Student: The target is LptC from Legionellales, the periplasmic protein of the lipopolysaccharide export ABC transporter. Its sequence, possibly a single domain, is: MNTFKQSLWLCLIIIGLAYGGWYFIRPAYQFKLDETSLLTLPDGYAKNLSIQQFDEKGHLNHHLQALSMQSIPQDNAHDFKMPVLTLYEDNQAPWVISAKTARAIYGGQQITLCHDVIIKQAHHATHPASLFKTTELTYFPKQKFATTDKAIMFKQPDKIVHAVGMNAQLDKKHVQLLHHTRVIFTPKP

The starting design is a 94-residue minibinder: MSNLKIEIEFDSGEPFSLRLPDDDTKFYPYDKDSPGAVSLDALFDFVDHLEEKLSSDKDYVNVKIIDENGNSKIIKVEKSEDGKHVKFYIPKLD

A model of the two together, with the target as the first chain:
Amino acid sequence: MNTFKQSLWLCLIIIGLAYGGWYFIRPAYQFKLDETSLLTLPDGYAKNLSIQQFDEKGHLNHHLQALSMQSIPQDNAHDFKMPVLTLYEDNQAPWVISAKTARAIYGGQQITLCHDVIIKQAHHATHPASLFKTTELTYFPKQKFATTDKAIMFKQPDKIVHAVGMNAQLDKKHVQLLHHTRVIFTPKP
Amino acid sequence: MSNLKIEIEFDSGEPFSLRLPDDDTKFYPYDKDSPGAVSLDALFDFVDHLEEKLSSDKDYVNVKIIDENGNSKIIKVEKSEDGKHVKFYIPKLD
Repeated sequence: MNTFKQSLWLCLIIIGLAYGGWYFIRPAYQFKLDETSLLTLPDGYAKNLSIQQFDEKGHLNHHLQALSMQSIPQDNAHDFKMPVLTLYEDNQAPWVISAKTARAIYGGQQITLCHDVIIKQAHHATHPASLFKTTELTYFPKQKFATTDKAIMFKQPDKIVHAVGMNAQLDKKHVQLLHHTRVIFTPKP
Repeated sequence: MSNLKIEIEFDSGEPFSLRLPDDDTKFYPYDKDSPGAVSLDALFDFVDHLEEKLSSDKDYVNVKIIDENGNSKIIKVEKSEDGKHVKFYIPKLD
């Protein structure tokens, strides 16, 4: 496989969130299936969540943290408080995705991040620092599609993008900025 | 030595194409496979080409804007009085 597929980092960030949601669903579901009395025990509730996933070489690949997670039977939903997802990569700074809340519904087929949504990667080698902010972002993992009707800001050392509303098709690297778009470029010193 | 700050504004979510009509350069606007989308990579490449043209001895560059219906308009993009800034707006063509 070629290095071009490694440049699709945004898809991996959102897939990581969906994978974390699926992992939590299974433990809660398992408690429900163990004994009939367990249907009244914690409905998939967890505190101080910290889940690490390692790749086949033993390197940390994903790290999901949250203050709490609650399972809601309707719509097979999972609510996260203060989620932070860290996606590690070889020879690059990790991607860090955070919000005040996240809700995965339909078994993780739709994931909504709300309040102080921040996606960032620090500078490392030839990769510039990147910062994305909004107040709400909805992702559909199967479609690799992300959308918001809220104000967004994207920043790198030499560019800032502001807009209201965004539709992103991540596997094609296509982004539609819906309203009031302003792009500012400054040359590097 | 001049360092250009380039600011582009547009209000429409409708797709558009950008061209430099006096140069054989690439433009990344409207993608027929993803109607209504603007490729940020194409926009950044366009800005790099625009900065290259305006960092030479040119005072301005013409930019052709093309909407999805084939309507087009040429706008004049010029440096500020201090030669350090470029700002322009991409209008709706309807």

Where does it sit?

Tutor: Near the target's C-terminal end. The binder's first strand pairs with the target backbone from Thr181 to Phe185, while a binder loop and helix lie alongside. All structures and binding effects here are computed predictions, not experimental findings.

Student: With that design as the baseline, how would you sum up the binding effect of Val47→Trp?

Tutor: A large predicted decline. Val47, on the binder's helix, rests against target Phe185. With tryptophan there, no reliable pose emerges. Its double ring is probably too large for a space that suits valine.

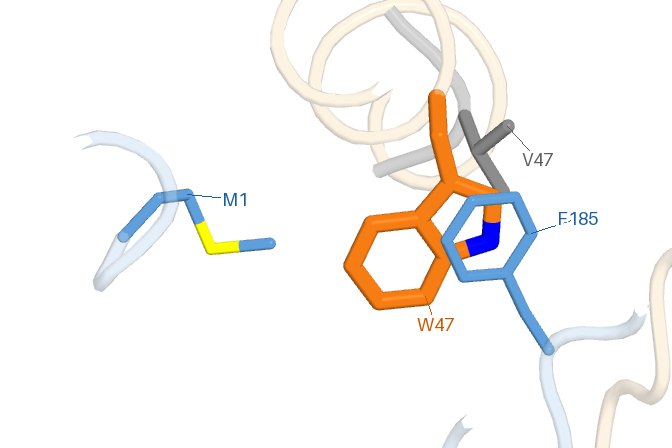
Val47→Trp near target Met1 and Phe185, with the old side chain gray, the new one orange and target residues blue. Each close-up shows one of several predicted models, with close polar atoms joined by dashes; only those that persist from model to model count as bonds in the text.

Student: Is Asp11→Ser an improvement or a regression?

Tutor: A predicted regression. Asp11, in a binder loop, hydrogen-bonds to target His180, whereas the shorter, uncharged serine finds no lasting partner. The binder shifts, gaining backbone bonds to target Val175 and Leu177 but losing contacts elsewhere, including Arg182. The carboxylate may help hold this end in place.

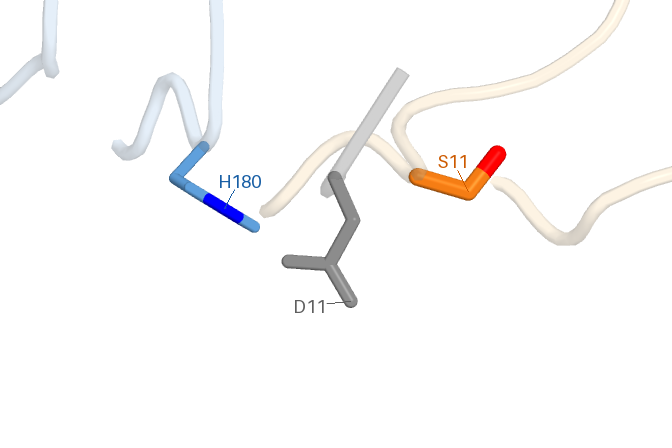
Asp11→Ser beside target His180.

Student: Any binding benefit from Leu4→Tyr?

Tutor: None; it is a predicted liability. Leu4, just before the binder's first strand, only grazes target Phe185, Thr186 and Pro187. Tyrosine brushes Phe185 and Pro187 without settling against either. Binder Leu43 gains contact with target Val183, so the contacts don't readily explain the decline.

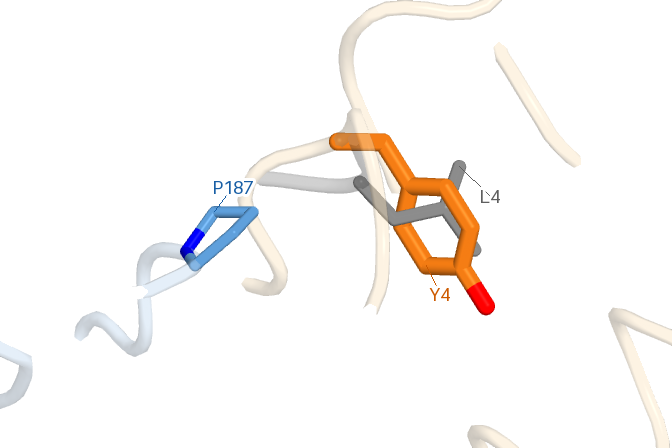
Leu4→Tyr near target Pro187, with the old binder overlaid on the new pose.

Student: Does Ile6→Leu with Glu51→Gln weaken or strengthen the grip?

Tutor: It greatly weakens the predicted grip. Ile6, in the binder's strand, both lies against target Phe185 and hydrogen-bonds to its backbone; leucine keeps neither interaction. On the helix, Gln51 reaches Phe185, where Glu51 has no stable contact. The pose moves, and binder Val38 loses its backbone bond to target Val175. Isoleucine's beta branching favors strands, which may matter, but the two replacements can't be judged separately.

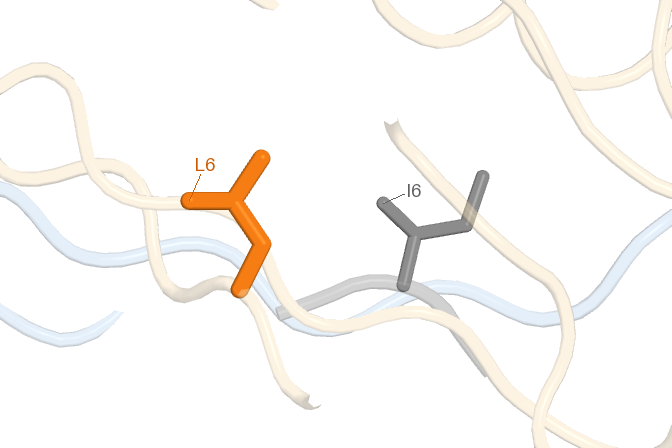
Ile6→Leu, with the old binder overlaid on the new pose and no target residue close enough to draw.

Student: In brief, what does Leu4→Trp do to binding?

Tutor: A steep decline is predicted. Tryptophan makes fuller contact with target Pro187 than leucine does, but the binder moves, giving up packing on target Thr186, Arg182 and His174. Since tyrosine also does worse, this position seems poorly suited to large aromatic rings.

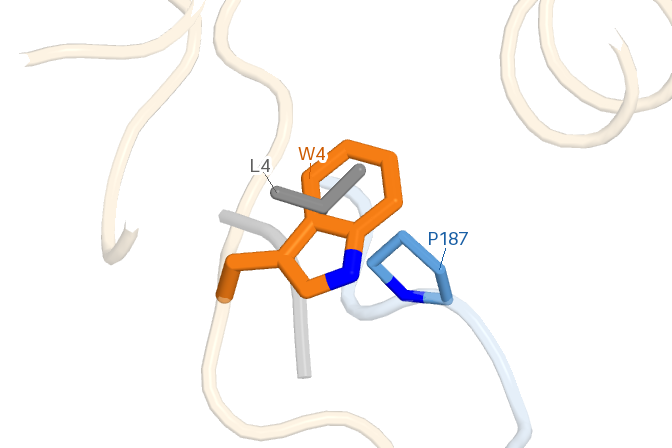
Leu4→Trp beside target Pro187, with the old binder overlaid on the new pose.

Student: Does Glu7→Ala improve on the baseline or fall behind it?

Tutor: It falls behind in the predictions. Glu7, on the binder's strand, lies against target Arg182 and Ile184, while alanine only skims Val183 and Ile184. Glutamate's length probably supplies useful packing, and its negative charge may suit the nearby arginine.

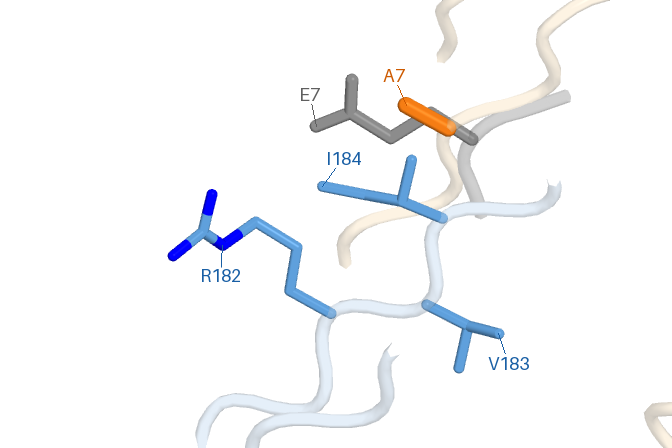
Glu7→Ala with target Arg182, Val183 and Ile184.

Student: Is there any benefit from Phe16→Lys together with Val38→Ile?

Tutor: Yes, a predicted benefit, and this mutant becomes the baseline. Both sit in binder loops, and position 16 has no consistent target contact with either side chain. Val38 makes a backbone bond to target Val175; after a shift in pose, Ile38 bonds to Leu177 instead and leans on Thr181. Binder Leu40 takes over the Val175 bond, and binder Ile8 gains packing on target Val183, though some contacts with Thr186, Arg182 and His174 go. The new backbone pairing plausibly helps, but neither replacement can be credited alone.

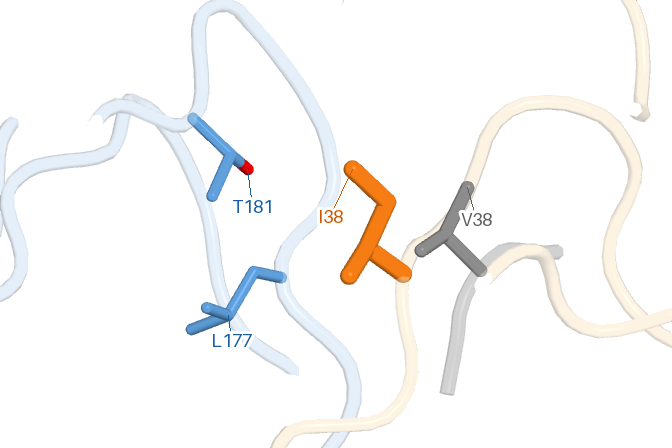
Val38→Ile with target Leu177 and Thr181, the old binder overlaid on the new pose.

Student: Does Ser39→Val loosen or tighten the hold?

Tutor: It is predicted to loosen it severely, leaving no dependable pose. Ser39 has only glancing contact with target His174 and Val175, but it lies between binder Ile38 and Leu40, which both bond to the target backbone. Serine often caps the start of a helix, and a branched valine without the hydroxyl may upset that local shape.

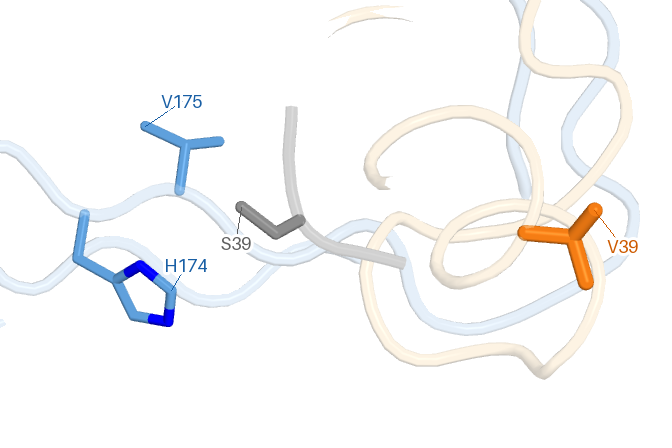
Ser39→Val near target His174 and Val175, with the mutant overlaid on the earlier design's pose.

Student: What is the short verdict on Ile8→Trp?

Tutor: A large predicted decline. Ile8, in the binder's strand, bonds to the backbone of target Val183 and nestles against that residue. Tryptophan keeps the bond but loses the packing. The pose shifts, and binder Phe10 no longer packs on target Thr181. The ring likely fits poorly where a compact hydrophobic side chain sits well.

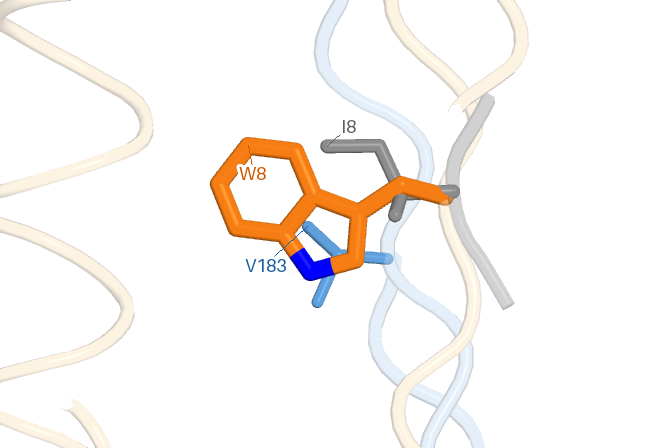
Ile8→Trp beside target Val183.

Student: Is Glu51→Tyr a step forward or back?

Tutor: A predicted step forward, so it joins the baseline. In the current pose, Glu51 on the binder's helix touches target Phe185. Tyrosine keeps that contact and extends to Pro187, although binder Ala37 loses its packing on target Gln176. An aromatic ring probably complements phenylalanine and proline better than a charged carboxylate does.

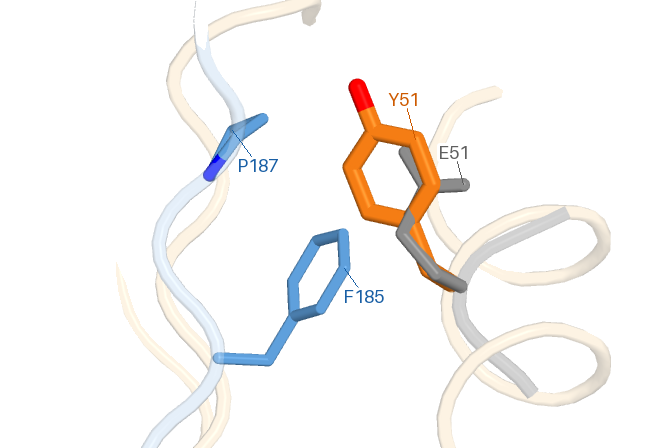
Glu51→Tyr with target Phe185 and Pro187.

Student: Does binding gain anything from Ile8→Ser with Ile38→Trp?

Tutor: No, the pair is a major predicted liability. Both positions keep their backbone bonds, and Ser8 adds a hydrogen bond to the backbone of target Val183. Yet position 8 loses its packing on Val183, and position 38 its packing on target Thr181. New contacts with target His174 and Ser7 don't rescue the mutant. Lost isoleucine packing is a likely cause, though each replacement's share is unknown.

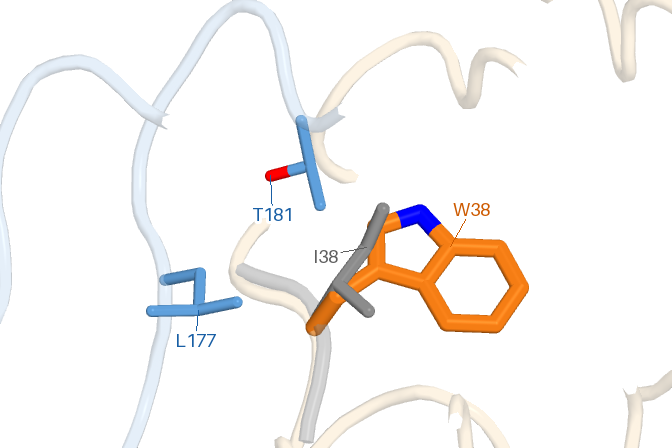
Ile38→Trp with target Leu177 and Thr181.

Student: Does Ser12→Asp weaken or strengthen the grip?

Tutor: It strengthens the predicted grip and is carried forward. Ser12, in the loop after the binder's first strand, is only just in contact with target Leu178 and His180. Aspartate settles against His179 and His180, hydrogen-bonding to both the side chain and backbone of His180. A carboxylate is a good acceptor, which probably suits this histidine-bearing loop.

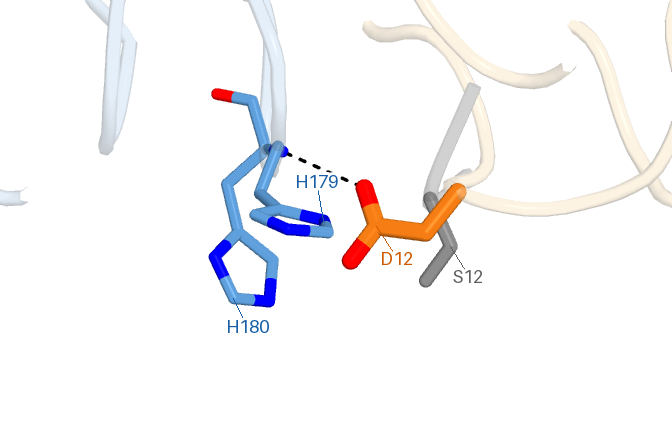
Ser12→Asp with target His179 and His180.

Student: In a word or two, what follows from Phe44→Tyr?

Tutor: Predicted decline. Phe44, on the binder's helix, lies against target Phe154, Lys159 and Val161. Tyrosine keeps the latter two but loses Phe154, and binder Asp12 loses a hydrogen bond to target His180. Binder Asp48 is no longer close to the like-charged target Asp158, but that isn't enough. The added hydroxyl may be awkward in this largely nonpolar patch.

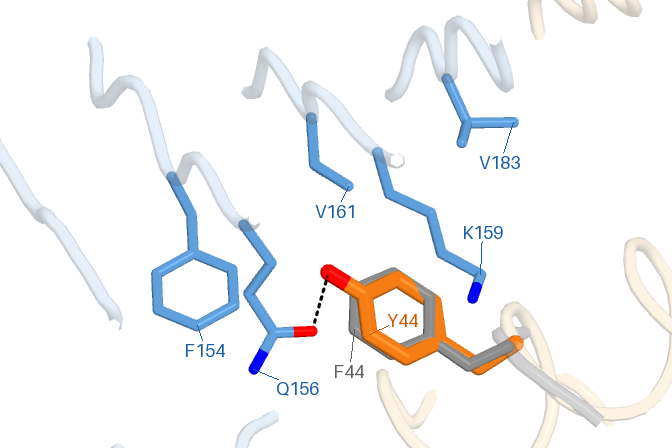
Phe44→Tyr among target Phe154, Gln156, Lys159, Val161 and Val183.

Student: Is Lys5→Leu better or worse than the baseline?

Tutor: Worse, by prediction. Either side chain on the binder's strand rests against target Ile184, and the mutant even adds contact between binder Leu43 and target Val161. The contacts leave this result unexplained.

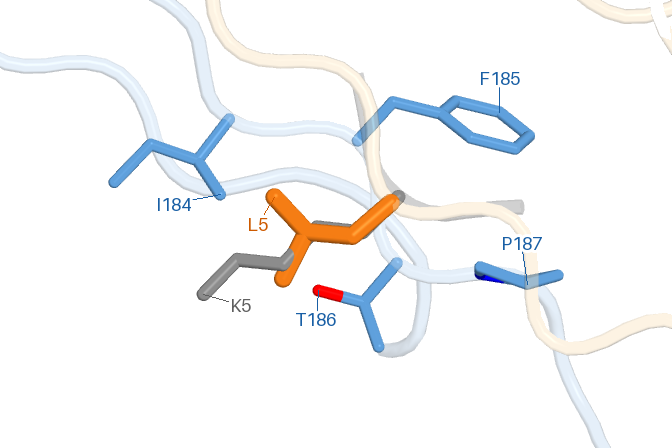
Lys5→Leu near target Ile184, Phe185, Thr186 and Pro187.

Student: Any benefit from Ser2→Ala?

Tutor: No predicted benefit, no real harm, and the baseline stays. At the binder's N-terminal tip, serine and alanine both just brush target Pro187. Binder Ser34 loses a hydrogen bond to target Gln176, with little apparent cost.

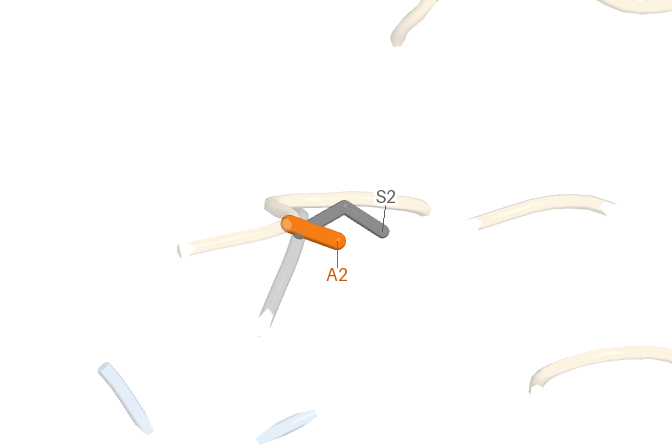
Ser2→Ala, with no target residue close enough to draw.

Student: Which design is best overall?

Tutor: The one carrying Ser12→Asp, Phe16→Lys, Val38→Ile and Glu51→Tyr. It is predicted to bind far better than the start, with a confidently modelled interface. Its sequence is: MSNLKIEIEFDDGEPKSLRLPDDDTKFYPYDKDSPGAISLDALFDFVDHLYEKLSSDKDYVNVKIIDENGNSKIIKVEKSEDGKHVKFYIPKLD

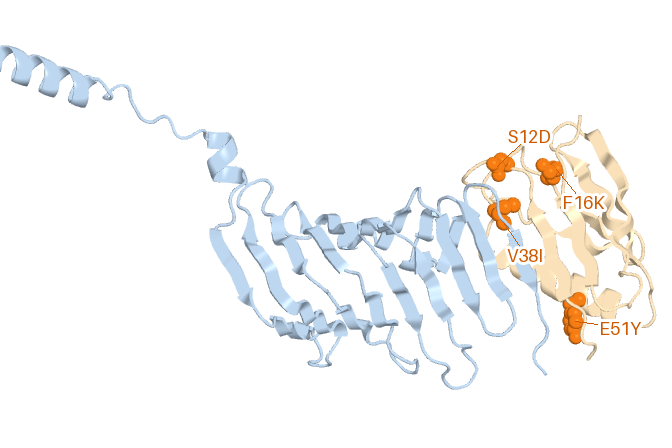
The final complex, with the target pale blue, the binder pale orange and side chains that differ from the start as orange spheres.

Student: So what does this target want from a binder?

Tutor: The predictions favor backbone pairing along two stretches: binder Ile6, Ile8 and Phe10 with target Phe185, Val183 and Thr181, and binder Ile38 and Leu40 with target Leu177 and Val175. Around these, they favor compact hydrophobic side chains at binder positions 6, 8, 38 and 47, phenylalanine at 44 against target Phe154, and tyrosine at 51 over target Phe185 and Pro187. They also favor aspartates at binder positions 11 and 12, by the target's histidine loop, and keeping binder Lys5, Glu7 and Ser39.

They disfavor large aromatics at binder position 4, tryptophan at 8 or 47, valine at 39 and an added hydroxyl at 44. A new contact is not enough by itself, especially when existing packing or backbone pairing is lost along the way.